The target is the DipZ thioredoxin-like C-terminal domain-containing protein from Corynebacterium.

Target sequence: MRRFSLEGRWRLAEQSITPVDKPGVVHLNYTAARVQLVASGRGTVTVTHPDGKREVHHVSSDGTLDLVRASKSRSEVIDIEVSKGLTIYSLTFG

Starting minibinder: MNKNNGEEAFLKAFRKLEKILKENKGKLSINELIELVQEKEEEVYKEGGKKYVRIFRKALFEEFKKEGLIELARIFSIFFGFSD

The predicted pose of the binder on its target:
Amino acid sequence: MRRFSLEGRWRLAEQSITPVDKPGVVHLNYTAARVQLVASGRGTVTVTHPDGKREVHHVSSDGTLDLVRASKSRSEVIDIEVSKGLTIYSLTFG
Amino acid sequence: MNKNNGEEAFLKAFRKLEKILKENKGKLSINELIELVQEKEEEVYKEGGKKYVRIFRKALFEEFKKEGLIELARIFSIFFGFSD
């Protein structure tokens, strides 16, 4: 089953959340081939994998980020660090 | 899984969660509440599969609104896609 938790201080809006004061972290346990994040604003999203590998995604306009792209579905626990002021609307899984 | 077991698991998990939310909404952190909800969802999934998880999520969204837990409703909409 997909599970998540939030770390940090987040401002809640009707359809989105935004880290305030400092970066926020989504701890995500997922099973899928792709994980996509819908975000708006300017900043970075950093994904940390269980082996310690980090991937930095720069956000400069509204849109969808591919946080995980694999050929087959896999189960993984990742940390998704969202920079201060960057708004996220959803995670989608494929 | 036996469908009667799934319905019983749903009812048991939902009643327990409803009680905890009513008694503790100001006493537990948002992350503690998120974890509790997800624990109960997993219990429902194990006995009732996707069918009863969908029923559980729909009932849960209505319970969040009823108890004034709008923040939880918003968070789970973002990460669970309550429209499913």

Every structure and binding outcome here is a prediction from a modeled interface, not a measurement.

## Candidate 1: F80D

With F80D, predicted affinity improves greatly over the starting design. The binder's loop residue Phe80 packs against target Phe4, whereas Asp80 holds no steady contact. The benefit is probably indirect: binder Glu41 gains a salt bridge to target Arg2, binder Val53 meets target Met1, and binder Arg74 hydrogen-bonds to the target's Leu12 backbone. This becomes the current lead.

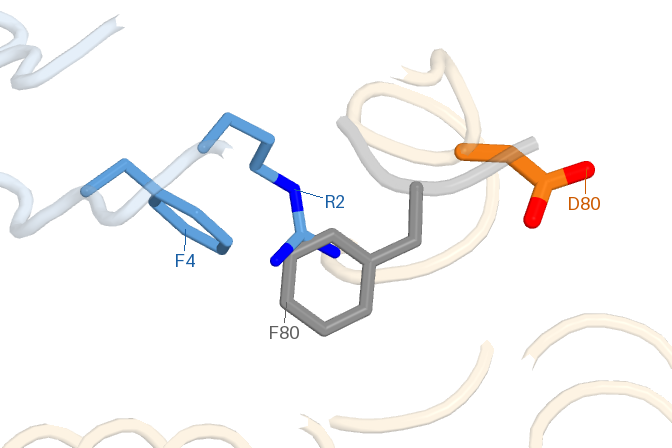
F80D near target Arg2 and Phe4, with the old side chain gray, the new one orange and target residues blue. Each close-up shows one of several predicted models, with close polar atoms joined by dashes; the text goes by what most predictions agree on, which may be fewer bonds.

## Candidate 2: S77K/I78V

If you make S77K/I78V in helix 4, predicted binding goes up. Lys77, like the serine, only brushes the target. Val78 keeps the isoleucine's backbone hydrogen bond to target Leu91 and its packing on Ser16, Ile17, Tyr89 and Ser90, and adds Ile88. Valine may fit these strands more neatly, but neither substitution is tested alone. Both join the current lead.

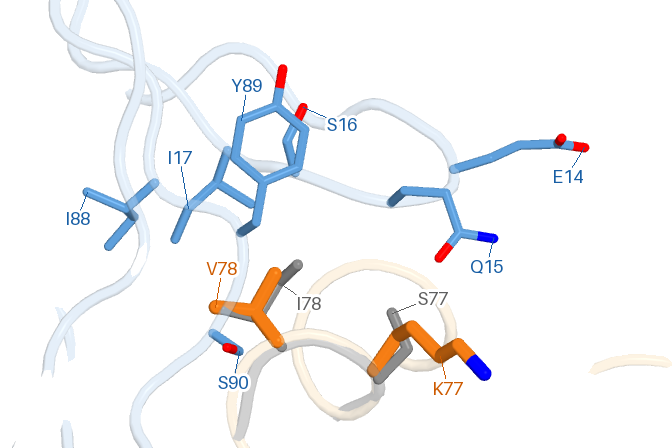
S77K/I78V beside target Glu14 to Ile17 and Ile88 to Ser90.

## Candidate 3: G81V

In this binder, G81V leaves predicted binding about the same. Gly81 grazes the target, while valine packs on target Arg2 and Phe4. Binder Gln38 and Glu41 lose their polar bonds to that arginine, perhaps offsetting the gain. The current lead keeps glycine.

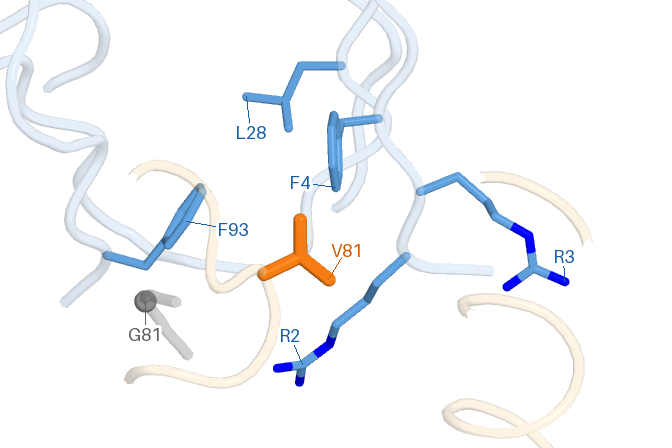
G81V near target Arg2, Phe4 and Phe93, with the old binder laid onto the new pose.

## Candidate 4: V53F

Evaluated in the model, V53F hurts binding. Either side chain at this helix 3 position rests on target Met1, so the ring finds no new partner. Its bulk may disturb neighboring target Arg2, which loses its bonds to binder Gln38 and Glu41. Valine stays.

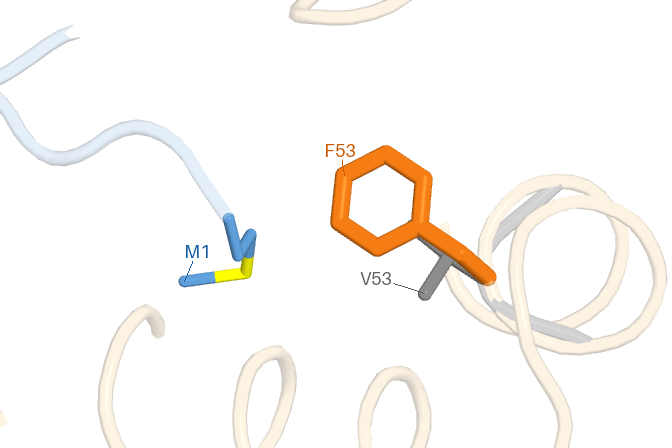
V53F beside target Met1.

## Candidate 5: D84K

Modeling suggests that with D84K the binder loses affinity. Its terminal Asp84 makes backbone hydrogen bonds to target Met1 and Thr31, while lysine settles nowhere. Binder Ser83 picks up target Phe93 and Gly94, apparently without making up the loss. Aspartate is retained.

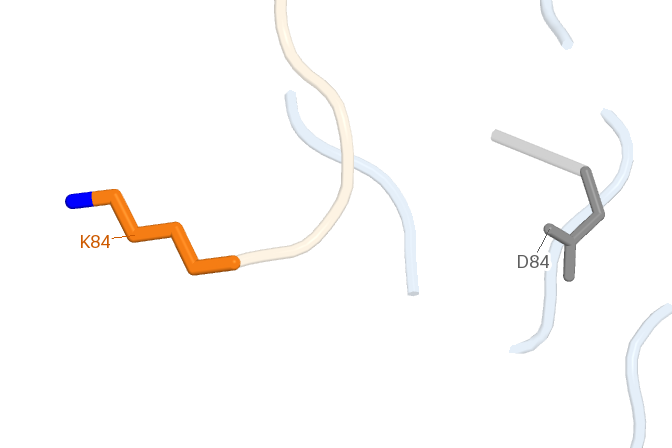
D84K, with the old binder laid onto the new pose and no target residue close enough to draw.

## Candidate 6: R57N/K77H

The R57N/K77H variant is predicted to bind far more weakly than the current lead. Asn57 removes a positive charge near target Arg2 but has no stable contact, and His77 packs on target Gln15. Binder Glu41 and Val53 both leave target Met1. The loss cannot be assigned to either substitution, and neither is kept.

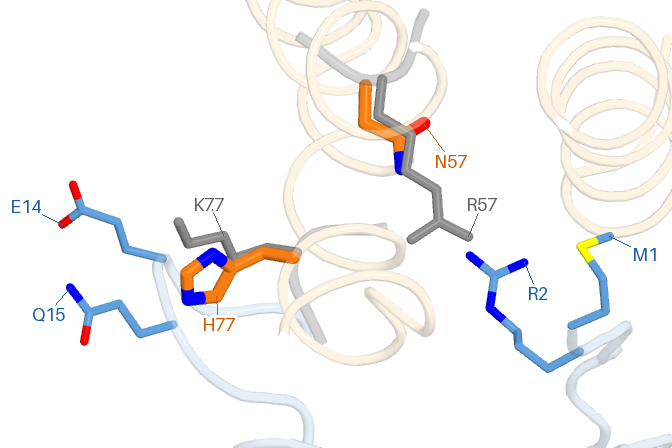
R57N/K77H with target Met1, Arg2, Glu14 and Gln15.

## Candidate 7: F76K

Predicted affinity is sharply diminished by F76K. Lysine in helix 4 still reaches target Phe4, but a flexible, charged chain is probably a poor replacement for an aromatic ring there. Binder Gln38 and Glu41 also release target Arg2. Phenylalanine stays.

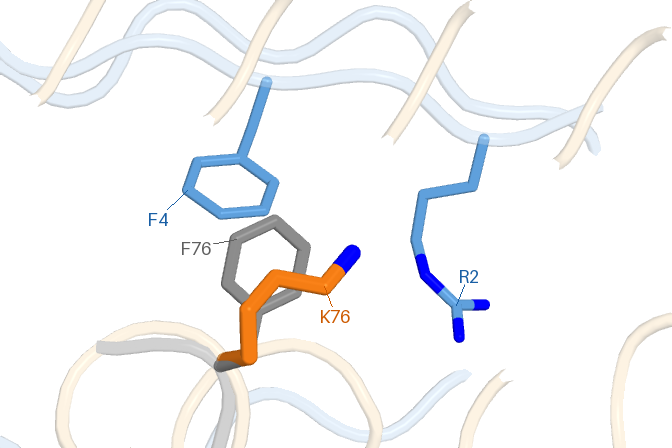
F76K near target Arg2 and Phe4.

## Candidate 8: E35N

Make E35N, and predicted binding stays roughly level. The salt bridge from this helix 2 position to target Arg3 becomes a hydrogen bond. Binder Glu42 now pairs with that arginine, which may compensate. The current lead is unchanged.

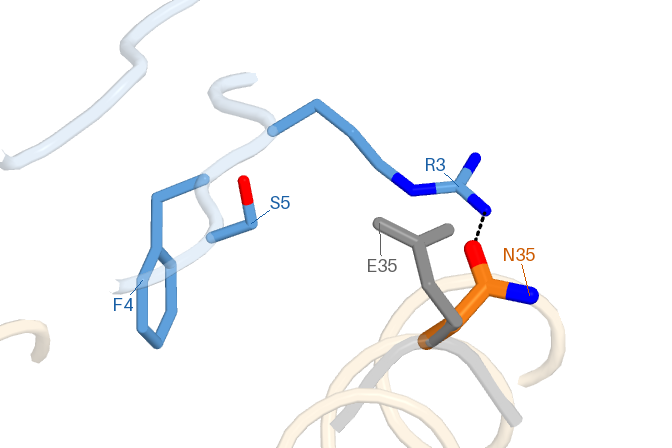
E35N beside target Arg3, Phe4 and Ser5.

## Candidate 9: R57Q

R57Q reduces this binder's predicted binding. Removing the like charge near target Arg2 might be expected to relieve repulsion, yet glutamine merely skims target Met1 and Arg2, and binder Gln38 loses its hydrogen bond to the latter. Simple charge counting misleads here, and Arg57 remains.

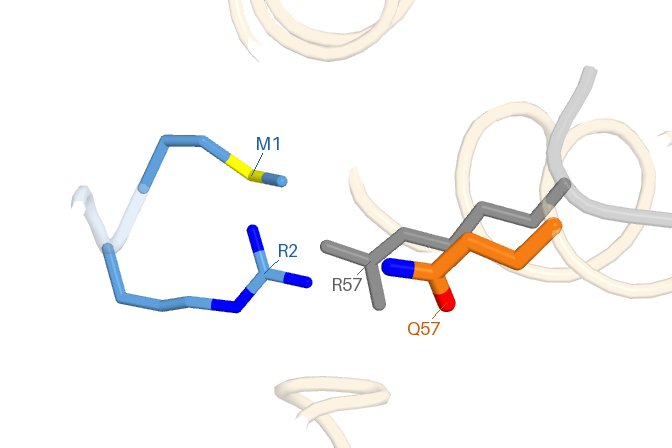
R57Q near target Met1 and Arg2.

## Candidate 10: V78H

On evaluation, V78H badly hurts modeled binding. Histidine hydrogen-bonds to target Gln15 and still touches Ser90, but gives up valine's packing on Ser16, Ile17, Ile88 and Tyr89 and the backbone bond to Leu91. A polar ring seems unable to lie along these strands as a branched aliphatic side chain does. Valine is kept.

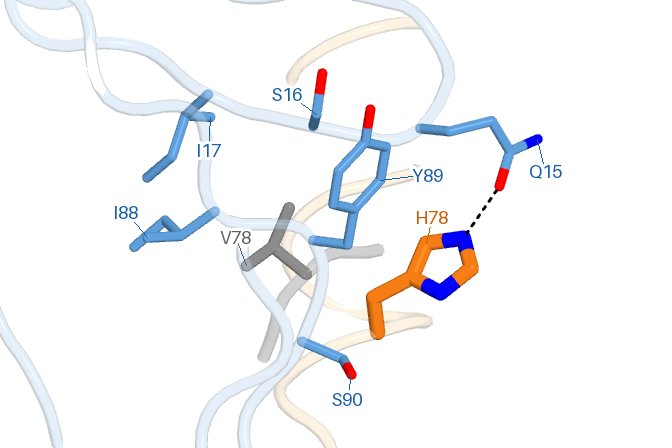
V78H with target Gln15 to Ile17 and Ile88 to Ser90.

## Candidate 11: R57K

The model indicates that R57K costs the binder much of its affinity. Lysine preserves the charge but has no lasting target contact, and binder Val53 and Val78 slip off target Met1 and Ile88, respectively. Since both neutral and positive replacements fare worse, arginine's shape may matter, though its own contacts do not show why. It stays.

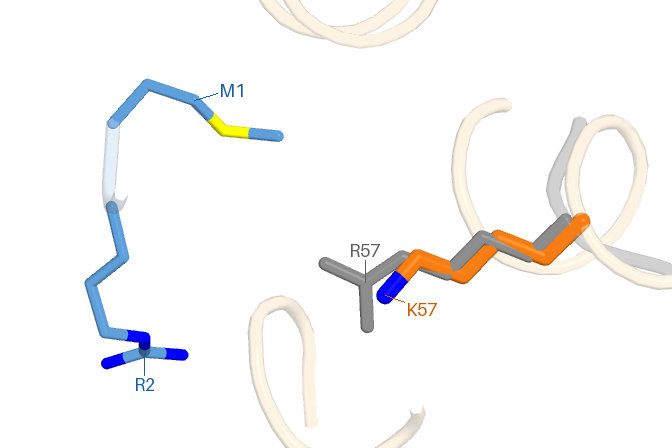
R57K near target Met1 and Arg2.

## Candidate 12: F79I

The F79I variant falls far short of the current lead in predicted binding. The binder's loop residue Phe79 lies against a hydrophobic patch of target Phe4, Leu6, Ile17, Val26 and Leu91. Isoleucine misses Leu6 and loses the backbone hydrogen bond to target Arg2, suggesting that it underfills the site. It is not adopted.

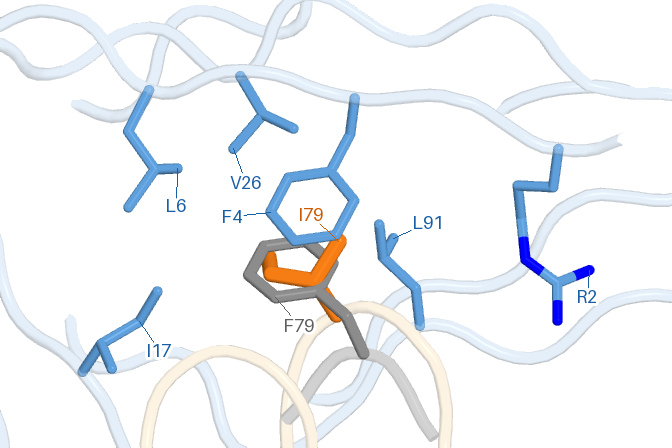
F79I among target Phe4, Leu6, Ile17, Val26 and Leu91.

## Candidate 13: F79W

With F79W, predicted affinity drops steeply. The model cannot place this binder reliably, so no new contacts can be read. Tryptophan may be too large for the patch, which would make phenylalanine the best fit between two extremes. Phe79 remains.

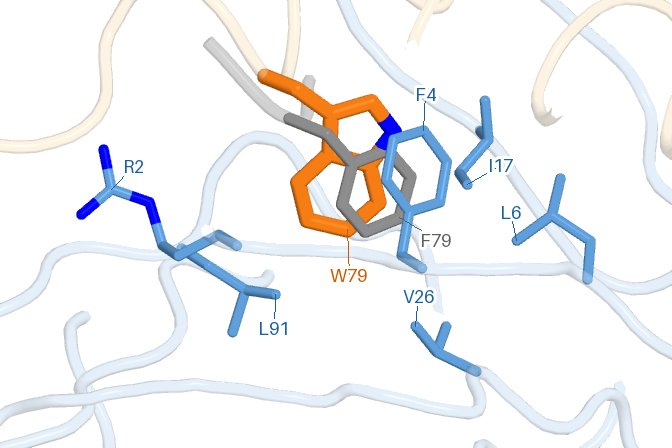
F79W with target Phe4, Leu6, Ile17, Val26 and Leu91.

## Candidate 14: E41Y

If you introduce E41Y, predicted binding goes far down. Tyrosine in helix 2 keeps the packing on target Met1 but cannot form glutamate's salt bridge to Arg2. Binder Gln38 and Val53 also lose contacts with these residues, so the ring may unsettle the target's whole N-terminal end. Glutamate stays.

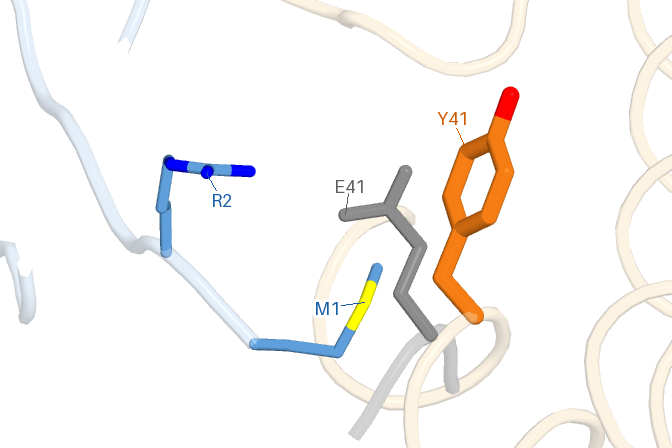
E41Y beside target Met1 and Arg2.

## Candidate 15: G81L

In this binder, G81L boosts predicted binding. Where glycine offers almost nothing, leucine packs on target Arg2, Arg3, Phe4, Leu28 and Phe93, and its backbone hydrogen-bonds to Arg2. That arginine trades its bonds to binder Gln38 and Glu41 for packing and a hydrogen bond with binder Tyr45. Reaching hydrophobic Leu28 and Phe93 plausibly distinguishes leucine from the shorter valine. G81L enters the current lead.

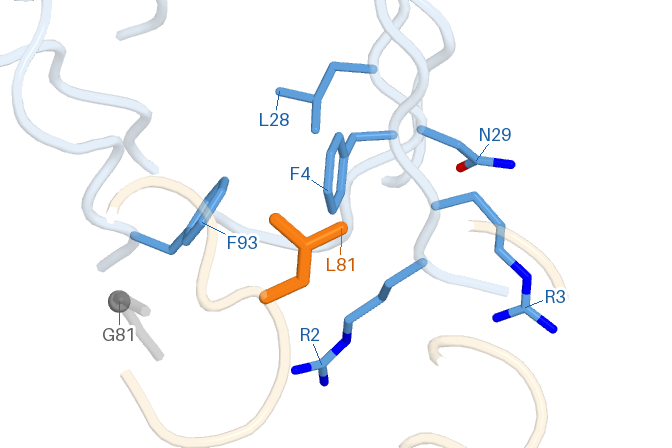
G81L near target Arg2, Phe4, Leu28 and Phe93, with the old binder laid onto the new pose.

## Candidate 16: E35Y

As modeled, E35Y neither helps nor hurts binding appreciably. Tyrosine packs against target Arg3 in place of the salt bridge. Together with the asparagine result, this suggests that binder position 35 needs no charge. The current lead keeps glutamate.

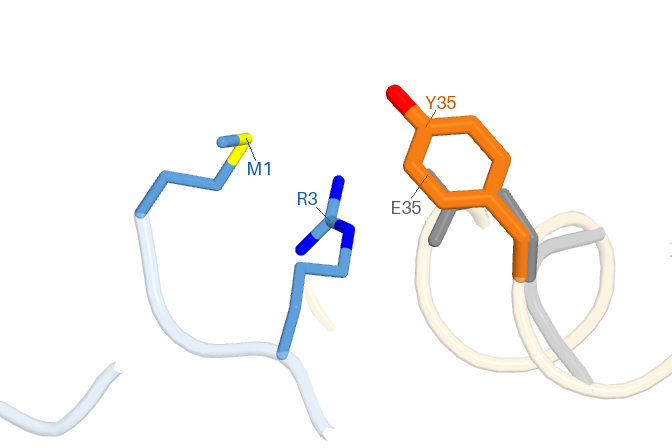
E35Y near target Met1 and Arg3.

## Candidate 17: Q38N/R74K

Modeling suggests that Q38N/R74K causes a large loss of affinity. Lys74 reproduces arginine's contacts with target Leu12, Ala13 and Glu14. The shorter Asn38 keeps the hydrogen bond to the target's Phe4 backbone but no longer packs on that residue, and binder Tyr45 leaves target Arg2. Either substitution could be responsible, and both are dropped.

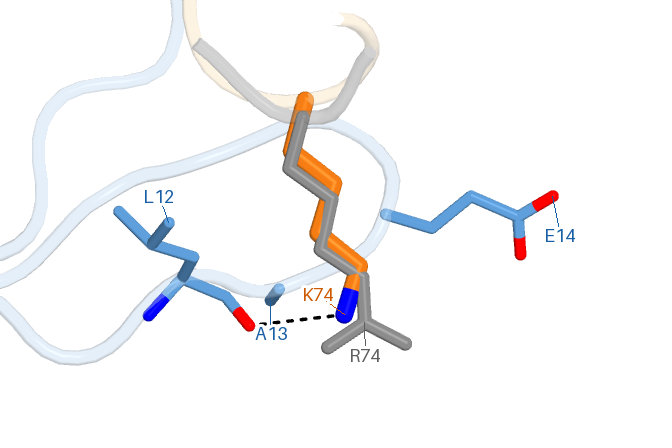
R74K, from the Q38N/R74K pair, beside target Leu12, Ala13 and Glu14.

## Candidate 18: Q38E

The Q38E variant's predicted binding lies far below that of the current lead. Glutamate in helix 2 also keeps the backbone hydrogen bond while losing the packing on target Phe4. Binder Glu35 loses its salt bridge to target Arg3, and binder Tyr45 parts from target Arg2. A charge beside the aromatic ring may be costly, despite the nearby arginines. Glutamine stays.

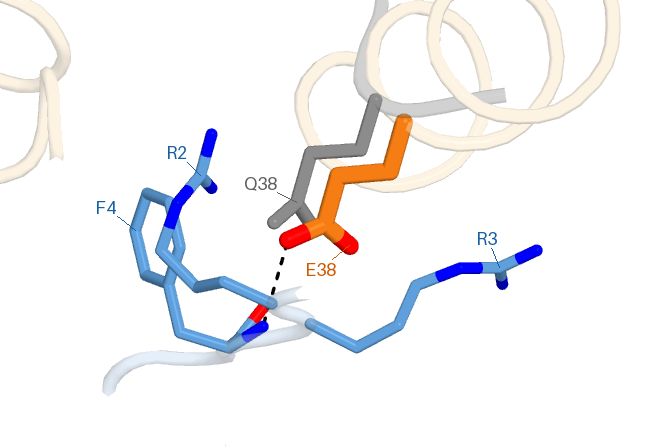
Q38E beside target Arg2, Arg3 and Phe4.

## Candidate 19: F76I

Predicted affinity is greatly diminished with F76I. Isoleucine fails to hold phenylalanine's contact with target Phe4, and the binder shifts, taking its Gln38 off that ring and its Tyr45 off target Arg2. With both lysine and isoleucine faring poorly, the aromatic side chain itself seems important. It is retained.

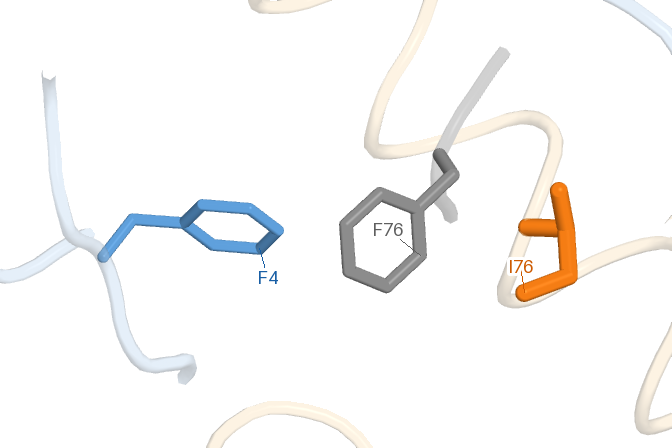
F76I near target Phe4.

## What the predictions favor

The best design is candidate 15, carrying S77K/I78V/F80D/G81L. It has a confidently modeled interface and is predicted to bind far better than the starting design.

Final sequence: MNKNNGEEAFLKAFRKLEKILKENKGKLSINELIELVQEKEEEVYKEGGKKYVRIFRKALFEEFKKEGLIELARIFKVFDLFSD

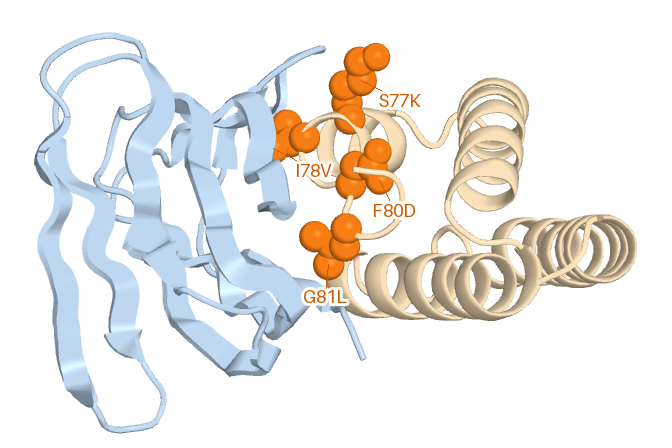
The final complex, with the target pale blue, the binder pale orange and side chains that differ from the start as orange spheres.

The predictions favor well-fitted hydrophobic packing around target Phe4. On the binder, that means phenylalanine at 76 and 79, alongside Ile34 and Ile75, and a leucine at 81 long enough to reach target Leu28 and Phe93. A branched aliphatic residue suits binder position 78, against the target's strands at Ser16 and Tyr89. More hydrophobic contact is not always better, since aspartate is preferred to phenylalanine at binder position 80.

Among the binder's polar residues, the predictions favor neutral Gln38, which both packs on target Phe4 and bonds to its backbone, together with Glu41, Arg57 and Asp84. Binder position 35 is tolerant. The changes to avoid are bulky rings at binder positions 41, 53 and 78, a smaller or larger side chain at 79, loss of the ring at 76, a negative charge at 38, lysine at 84, and replacing Arg57 merely because it sits near a like charge.